# Side-chain replacements in a nanobody designed against ClpS

The target is the ATP-dependent Clp protease adapter protein ClpS from Cyanophyceae.

Target sequence: MATETVTRPETIRKIAPRYRVLLHNDDYNSMEYVVQTLMQVVNGLTQPQAVDIMMAAHASGCALVITCVQEHAEFYCEGLQSKGLTSTIEPES

Starting nanobody, numbered sequentially along the chain: EVQLVESGGGLVKPGGSLRLSCAASGRSIIDYLMAWFRQAPGKEREFVSAITVDLATFYADSVKGRFTISRDNAKNSLYLQMNSLRAEDTAVYYCAAFLFVLENNPITFTEYWGQGTLVTVSS

Here is the predicted structure of the unmutated complex.
Amino acid sequence: MATETVTRPETIRKIAPRYRVLLHNDDYNSMEYVVQTLMQVVNGLTQPQAVDIMMAAHASGCALVITCVQEHAEFYCEGLQSKGLTSTIEPES
Amino acid sequence: EVQLVESGGGLVKPGGSLRLSCAASGRSIIDYLMAWFRQAPGKEREFVSAITVDLATFYADSVKGRFTISRDNAKNSLYLQMNSLRAEDTAVYYCAAFLFVLENNPITFTEYWGQGTLVTVSS
Repeated sequence: MATETVTRPETIRKIAPRYRVLLHNDDYNSMEYVVQTLMQVVNGLTQPQAVDIMMAAHASGCALVITCVQEHAEFYCEGLQSKGLTSTIEPES
Repeated sequence: EVQLVESGGGLVKPGGSLRLSCAASGRSIIDYLMAWFRQAPGKEREFVSAITVDLATFYADSVKGRFTISRDNAKNSLYLQMNSLRAEDTAVYYCAAFLFVLENNPITFTEYWGQGTLVTVSS
């Protein structure tokens, strides 16, 4: 009989390298398109979070969208790029 | 419908200060993202500053540390305190209000703009 004393492995966040997904400002896409696209591609973002990200990119030229393992970061970045936004990834540190 | 009226612009010397006000009427601005934009002669309108419903503030790099945005929801007003003004701050300043409506599909977006107030920074 399996016991509840089995130590769970640490989450991927603690072991696997993490990457930052960045959104860069552009003058082409409207504010509402950026917010809508962020929520579509990065399913876990709420509207207030997407608005904050859009405003940060607009204000500072660049904003953090999400930090995650590399495969997910590449997926999000490609998704944002496929919809006409300017996105890159970089190692968390 | 929201109407926005800016005031407080004028002529000021470099290093000086001005405080812009934006009076809103028609509806409360409490649920709106509020912002200041500016347009210098011969240039595109550019972002200056924004303040969210949760009071998070955002500033363009060119004004960070010199300008302070604030809102007073009870007075239905938005403010921009501008310090250490420079010649490149010369522009018509616009108040803007933005509403994103979550319950619609697609998300609907409403924006309102004021008519602007002129700020001239000159020796």

All structures and binding effects described here are computed predictions, not measurements.

## Trial 1

How does aspartate in place of the binder's Phe58, in CDR2, affect complex formation?

Result: Complex formation is predicted to be strongly disfavoured. Phe58 rests against the target's Asp52, Met55 and Ala56, whereas the variant cannot be placed reliably. Aspartate probably both strips away nonpolar contact and repels the target's Asp52. The starting design remains the template, the best design so far, on which the next trial builds.

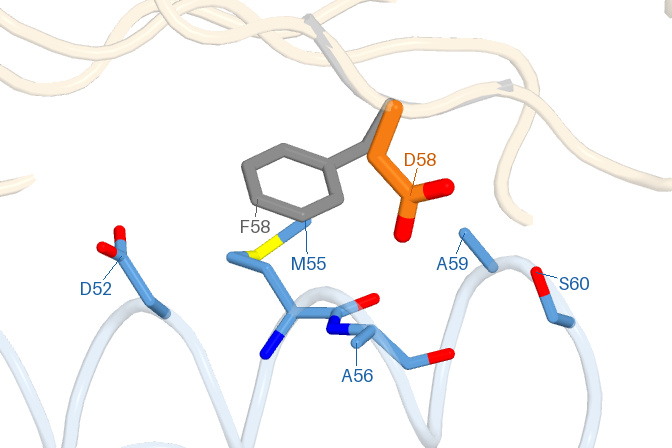
Aspartate (orange) in place of Phe58 (gray), with the variant laid onto the template's pose and target Asp52, Met55, Ala56, Ala59 and Ser60 in blue. In every panel, a dashed line is a polar contact in that particular model; some don't hold up in repeat predictions, and the text doesn't count them.

## Trial 2

Weaker or stronger: the binder with threonine in place of Asp54, in CDR2?

Result: Much stronger, by prediction. Asp54 has no steady partner, but threonine touches and hydrogen-bonds to the target's Asp52. The binder's Thr52 now does the same, and its Val53 meets target Pro48. Removing a negative charge plausibly lets the loop approach this acidic spot. Thr54 is carried forward.

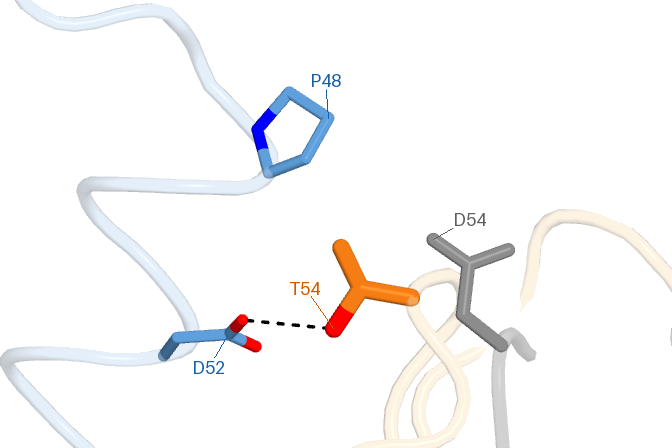
Threonine in place of Asp54, with target Pro48 and Asp52.

## Trial 3

Can a binder with tryptophan in place of Thr52, in CDR2, out-bind the template?

Result: No, it is predicted to fall far short. Threonine sits against the target's Asp52 and hydrogen-bonds to it, while tryptophan leaves the complex without a dependable arrangement. The double ring is probably too bulky for a space that suits a short hydroxyl side chain. Thr52 stays.

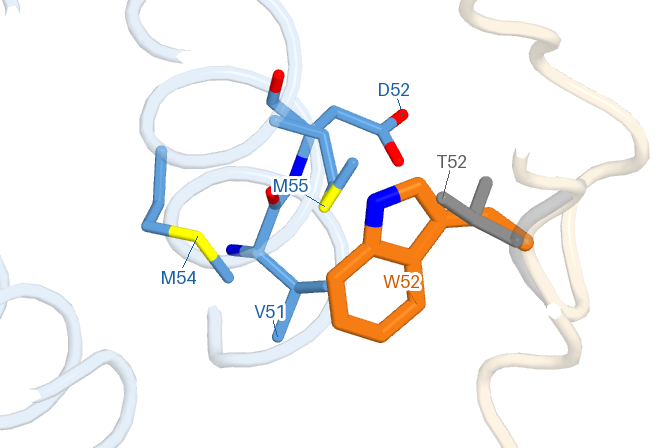
Tryptophan in place of Thr52, laid onto the template's pose, with target Val51, Asp52, Met54 and Met55.

## Trial 4

What happens to binding with histidine in place of the binder's Thr52?

Result: It is predicted to drop sharply. Where threonine bonds to the target's Asp52, histidine gives no trustworthy pose. Histidine can also donate a hydrogen bond, so the likely trouble is the size and shape of its ring. The template is unchanged.

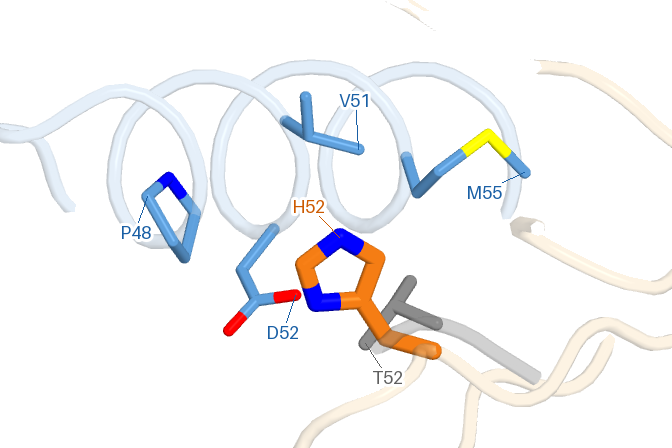
Histidine in place of Thr52, with target Pro48, Val51, Asp52 and Met55.

## Trial 5

What does threonine in place of the binder's Ile107, in CDR3, do to complex formation?

Result: Complex formation is predicted to be favoured. Isoleucine leans on the target's Gln36 and threonine makes no lasting contact, so the contacts do not explain the gain. A smaller, polar side chain may be more comfortable at the edge of the interface. Thr107 joins the template.

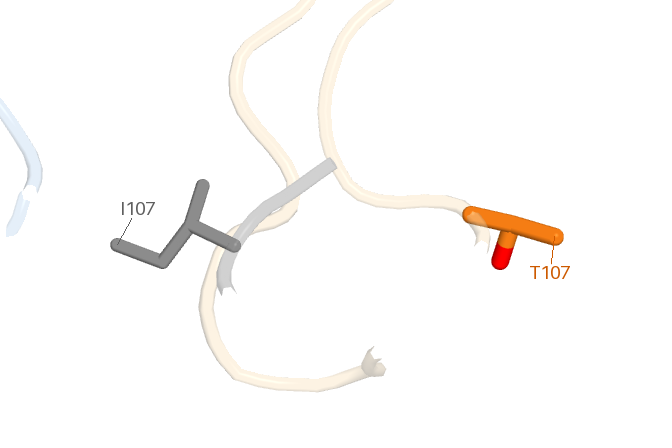
Threonine in place of Ile107, with the old binder laid onto the new pose and no target residue near enough to draw.

## Trial 6

Weaker or stronger: the binder with isoleucine in place of Pro106, in CDR3?

Result: Weaker, as modelled. Proline has no steady contact with the target. Isoleucine grazes the target's Gln36, and the binder's Thr107 settles against the same residue. These added contacts do not account for the loss, which may instead reflect proline's role in shaping the loop. Pro106 stays.

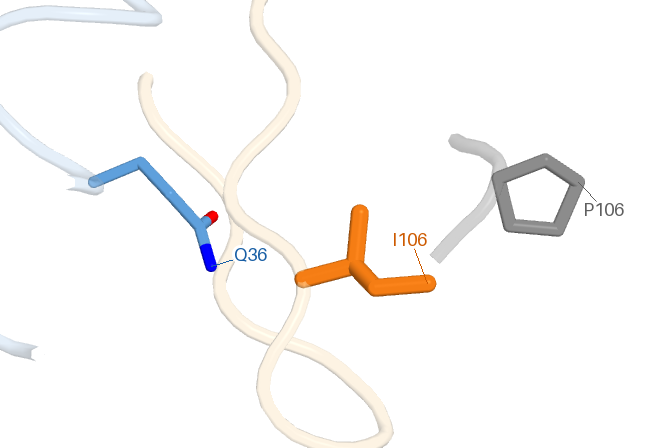
Isoleucine in place of Pro106 near target Gln36, with the old binder laid onto the new pose.

## Trial 7

Can a binder with serine in place of Thr52, in CDR2, out-bind the template?

Result: Yes, it is predicted to. Serine keeps the hydrogen bond to the target's Asp52. Elsewhere, the binder's Phe100 gains contact with target Met54, while its Phe58 loses contact with target Ala59. Shedding a methyl group may ease a tight fit, which agrees with the poor showing of tryptophan and histidine here. Ser52 is carried forward.

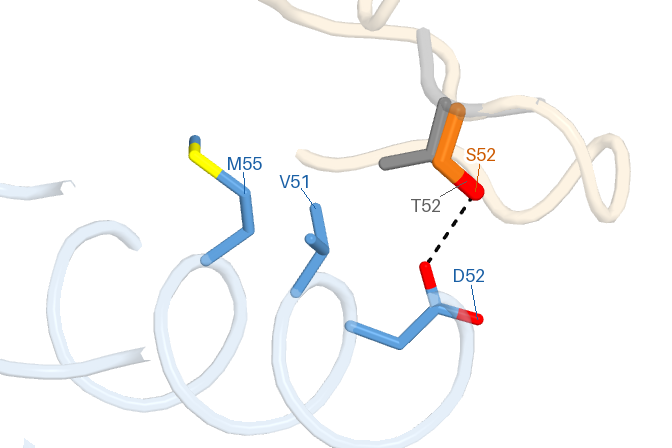
Serine in place of Thr52, with target Val51, Asp52 and Met55.

## Trial 8

What happens to binding with leucine in place of the binder's Phe109, in CDR3?

Result: It is expected to stay about the same. Both side chains lie against the target's Glu32, and the binder's Thr107 picks up a contact with target Gln36. The position seems not to need an aromatic ring. The template keeps Phe109.

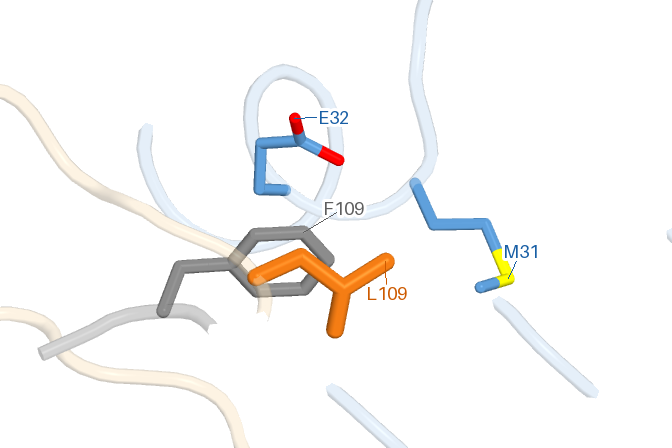
Leucine in place of Phe109, with target Met31 and Glu32.

## Trial 9

Now that the binder carries Ser52, how does isoleucine in place of its Pro106 affect complex formation?

Result: Complex formation is again predicted to be disfavoured. Isoleucine brushes the target's Gln36 where proline has no regular partner, and the binder's Thr107 again meets Gln36. The replacement in CDR2 apparently does not offset the cost in CDR3. Pro106 is retained.

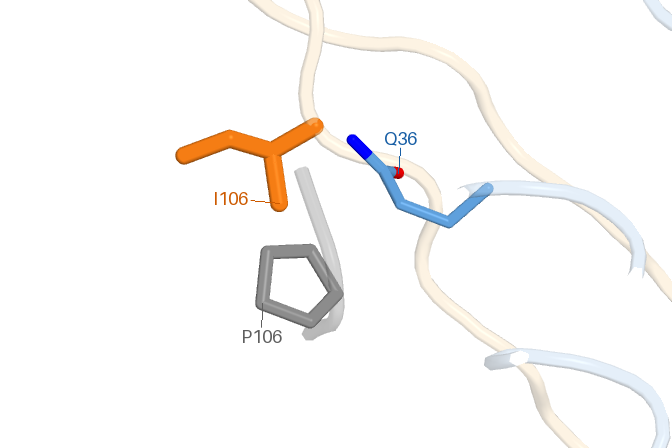
Isoleucine in place of Pro106 beside target Gln36, with the old binder laid onto the new pose.

## Trial 10

Weaker or stronger: the binder with tyrosine in place of Pro106?

Result: Weaker, according to the prediction. Unlike proline, tyrosine just reaches the target's Gln36, and the binder's Val101 gains a backbone hydrogen bond to target Gln47. An aliphatic and an aromatic replacement both lose despite added contacts, which suggests that proline's restraint on the backbone matters more. The template stands.

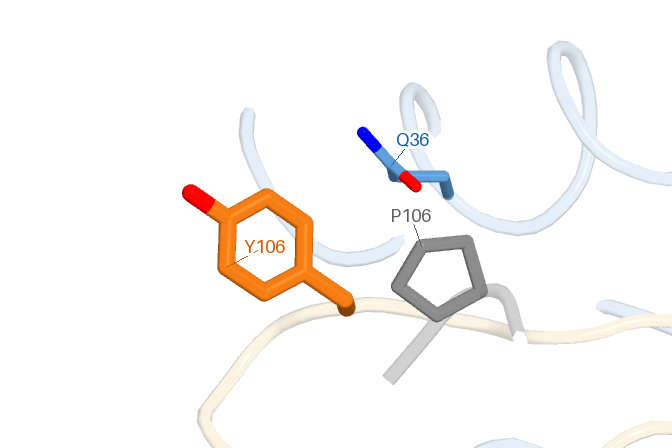
Tyrosine in place of Pro106 near target Gln36, with the old binder laid onto the new pose.

## Trial 11

Can a binder with tyrosine in place of Phe100, in CDR3, out-bind the template?

Result: No, its predicted binding falls far short. Phe100 nestles among the target's Met31, Glu32, Val35, Gln47, Val51 and Met54, with a backbone hydrogen bond to Gln47. Tyrosine touches only Val35 and Gln47 and loses that bond, although the binder's Phe109 now reaches target Met54. The largely nonpolar pocket probably has neither room nor a partner for the added hydroxyl. Phe100 stays.

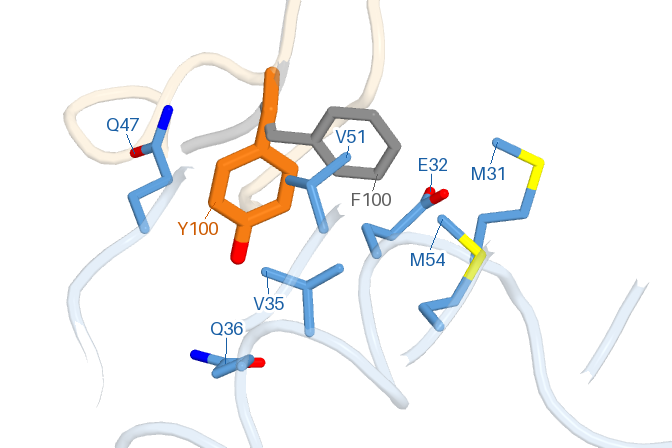
Tyrosine in place of Phe100, with target Met31, Glu32, Val35, Gln36, Gln47, Val51 and Met54.

## Trial 12

What happens to binding with isoleucine in place of the binder's Phe100?

Result: It is expected to go down. Isoleucine preserves the backbone hydrogen bond to target Gln47 and the contacts with Glu32 and Val35, but gives up packing against Met31, Gln47, Val51 and Met54. It is suitably nonpolar, yet seems too short to fill the pocket. The template is unchanged.

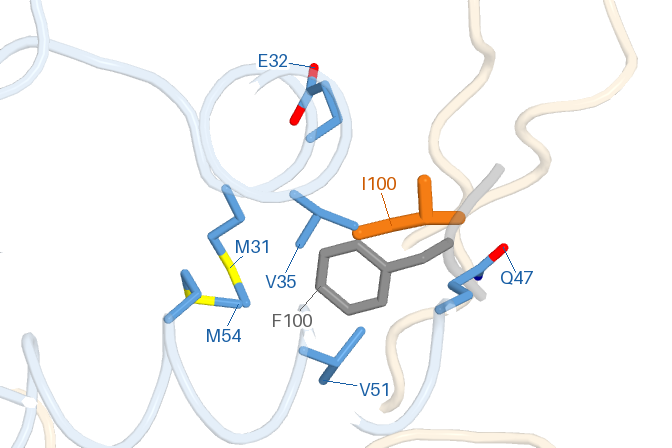
Isoleucine in place of Phe100, with target Met31, Glu32, Val35, Gln47, Val51 and Met54.

## Trial 13

How does leucine in place of the binder's Phe98, in CDR3, affect complex formation?

Result: Complex formation is predicted to be disfavoured. Phe98 lies against the target's Met31, while leucine holds no steady contact. Aromatic rings pair well with methionine's sulfur-bearing side chain, and leucine probably cannot span the gap. Phe98 is kept.

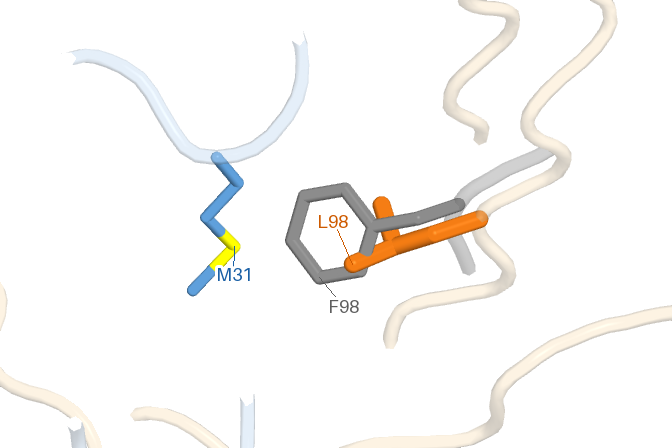
Leucine in place of Phe98, with target Met31.

## Trial 14

Weaker or stronger: the binder with serine in place of its Ala56, in CDR2?

Result: Neither, as computed. Alanine only skims the target's Asp52, and serine forms a hydrogen bond to it. That carboxylate already bonds to the binder's Ser52 and Thr54, so another bond may do little more than repay the cost of displacing water. The template keeps alanine.

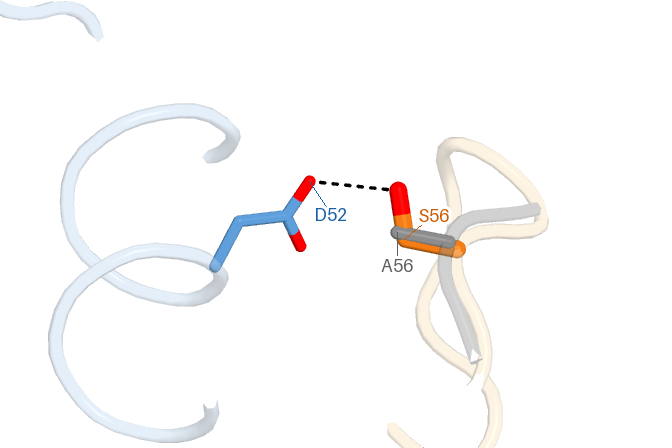
Serine in place of the binder's Ala56, with target Asp52.

## Trial 15

Can a binder with methionine in place of Phe100, in CDR3, out-bind the template?

Result: No, it is predicted to trail by a wide margin. Methionine retains contact with the target's Glu32, Val35 and Gln47, including the backbone hydrogen bond, but loses Met31, Val51 and Met54. The binder's Phe98 also parts from target Met31, which may be why methionine costs more than isoleucine. A flexible chain seems a poor substitute for the flat ring, and Phe100 stays.

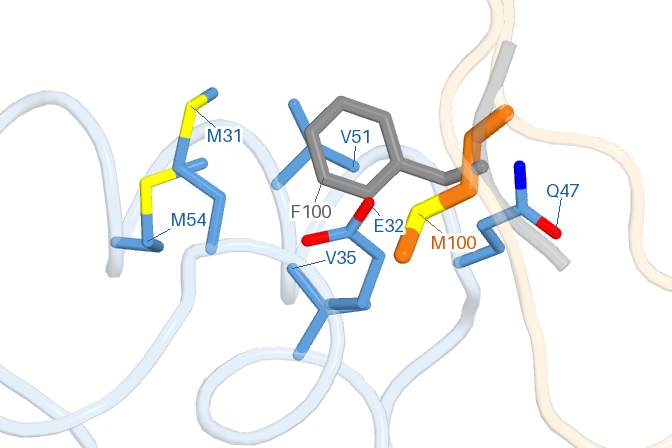
Methionine in place of Phe100, with target Met31, Glu32, Val35, Gln47, Val51 and Met54.

## Trial 16

What happens to binding with proline in place of the binder's Phe58, in CDR2?

Result: It is predicted to fall steeply. Phenylalanine covers Asp52, Met55 and Ala56 on a target helix, while proline reaches only Met55. The binder's Phe100 also loses target Met54. Proline may distort the backbone, but the similar outcome with aspartate points to the missing ring as a shared cause. Phe58 is retained.

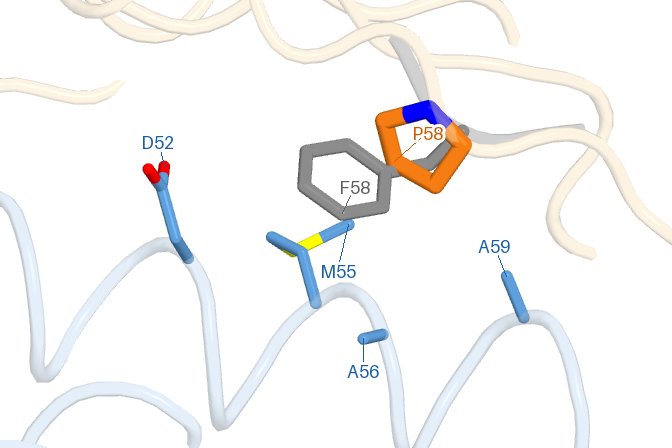
Proline in place of Phe58, with target Asp52, Met55, Ala56 and Ala59.

## Trial 17

What does asparagine in place of the binder's Phe109, in CDR3, do to complex formation?

Result: It is predicted to leave complex formation essentially unaffected. Asparagine gives up the contact with the target's Glu32 and finds no steady substitute. Together with the leucine variant, this suggests that the contact contributes little. The template stands.

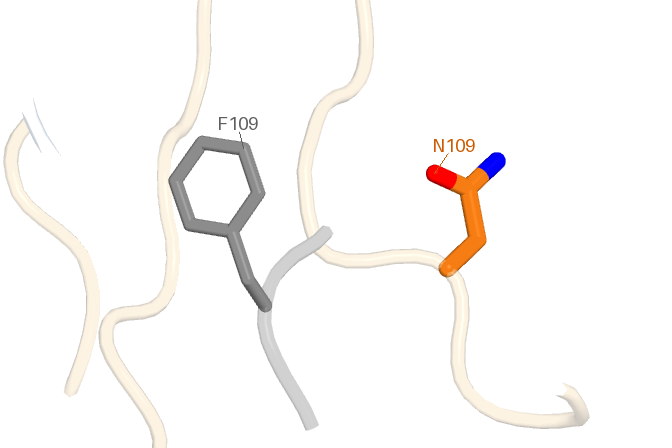
Asparagine in place of Phe109, with the old binder laid onto the new pose and no target residue near enough to draw.

## Trial 18

Weaker or stronger: the binder with arginine in place of Thr54, in CDR2?

Result: Neither, in the prediction. Arginine exchanges threonine's hydrogen bond to the target's Asp52 for a salt bridge and also rests on target Pro48. Such different side chains doing equally well suggests that complementing the target's negative charge matters more here than size. Thr54 stays.

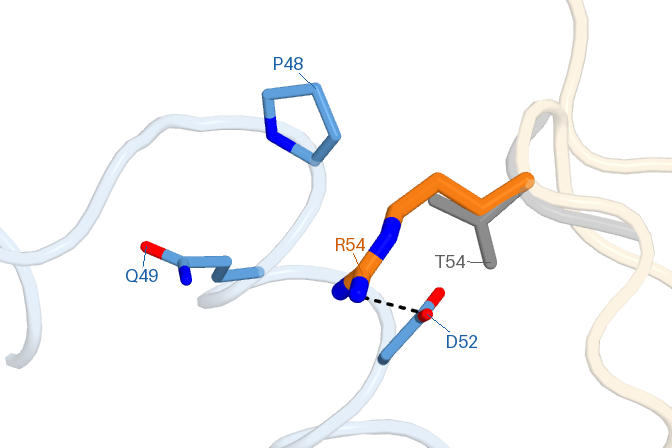
Arginine in place of Thr54, with target Pro48, Gln49 and Asp52.

## The best design

The highest-ranked variant carries serine in place of Thr52, threonine in place of Asp54 and threonine in place of Ile107. It is predicted to bind far better than the starting design, and its interface is modelled with confidence.

Final sequence: EVQLVESGGGLVKPGGSLRLSCAASGRSIIDYLMAWFRQAPGKEREFVSAISVTLATFYADSVKGRFTISRDNAKNSLYLQMNSLRAEDTAVYYCAAFLFVLENNPTTFTEYWGQGTLVTVSS

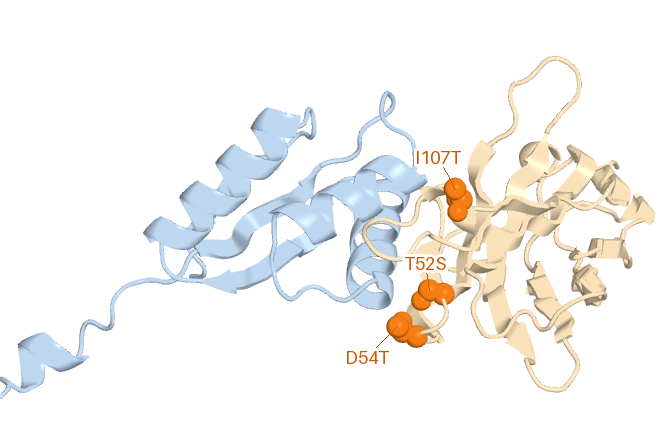
The final complex, with the target in pale blue, the binder in pale orange and the side chains that differ from the start as orange spheres.

## What ClpS wants from a binder

The predictions favour aromatic rings on the target's nonpolar helical surface. The binder's Phe100 occupies the pocket lined by target Met31, Val35, Val51 and Met54, its Phe98 adds contact with Met31, and its Phe58 covers the helix around Met55. The binder's Leu33 and Phe47 also touch target Met55, and its Val53 touches Pro48, but no trial tests their importance.

Around the target's Asp52, the predictions favour hydrogen-bond donors in CDR2: a small one at binder position 52, where serine does best, and threonine or arginine at position 54. In CDR3, they prefer proline at 106 and threonine over isoleucine at 107, while position 109 tolerates both leucine and asparagine.

They weigh against a negative charge at binder position 54, bulky rings at 52, losing the ring at 58, 98 or 100, and adding a hydroxyl to Phe100. Extra contacts alone, as at binder positions 56 and 106, do not ensure better predicted binding.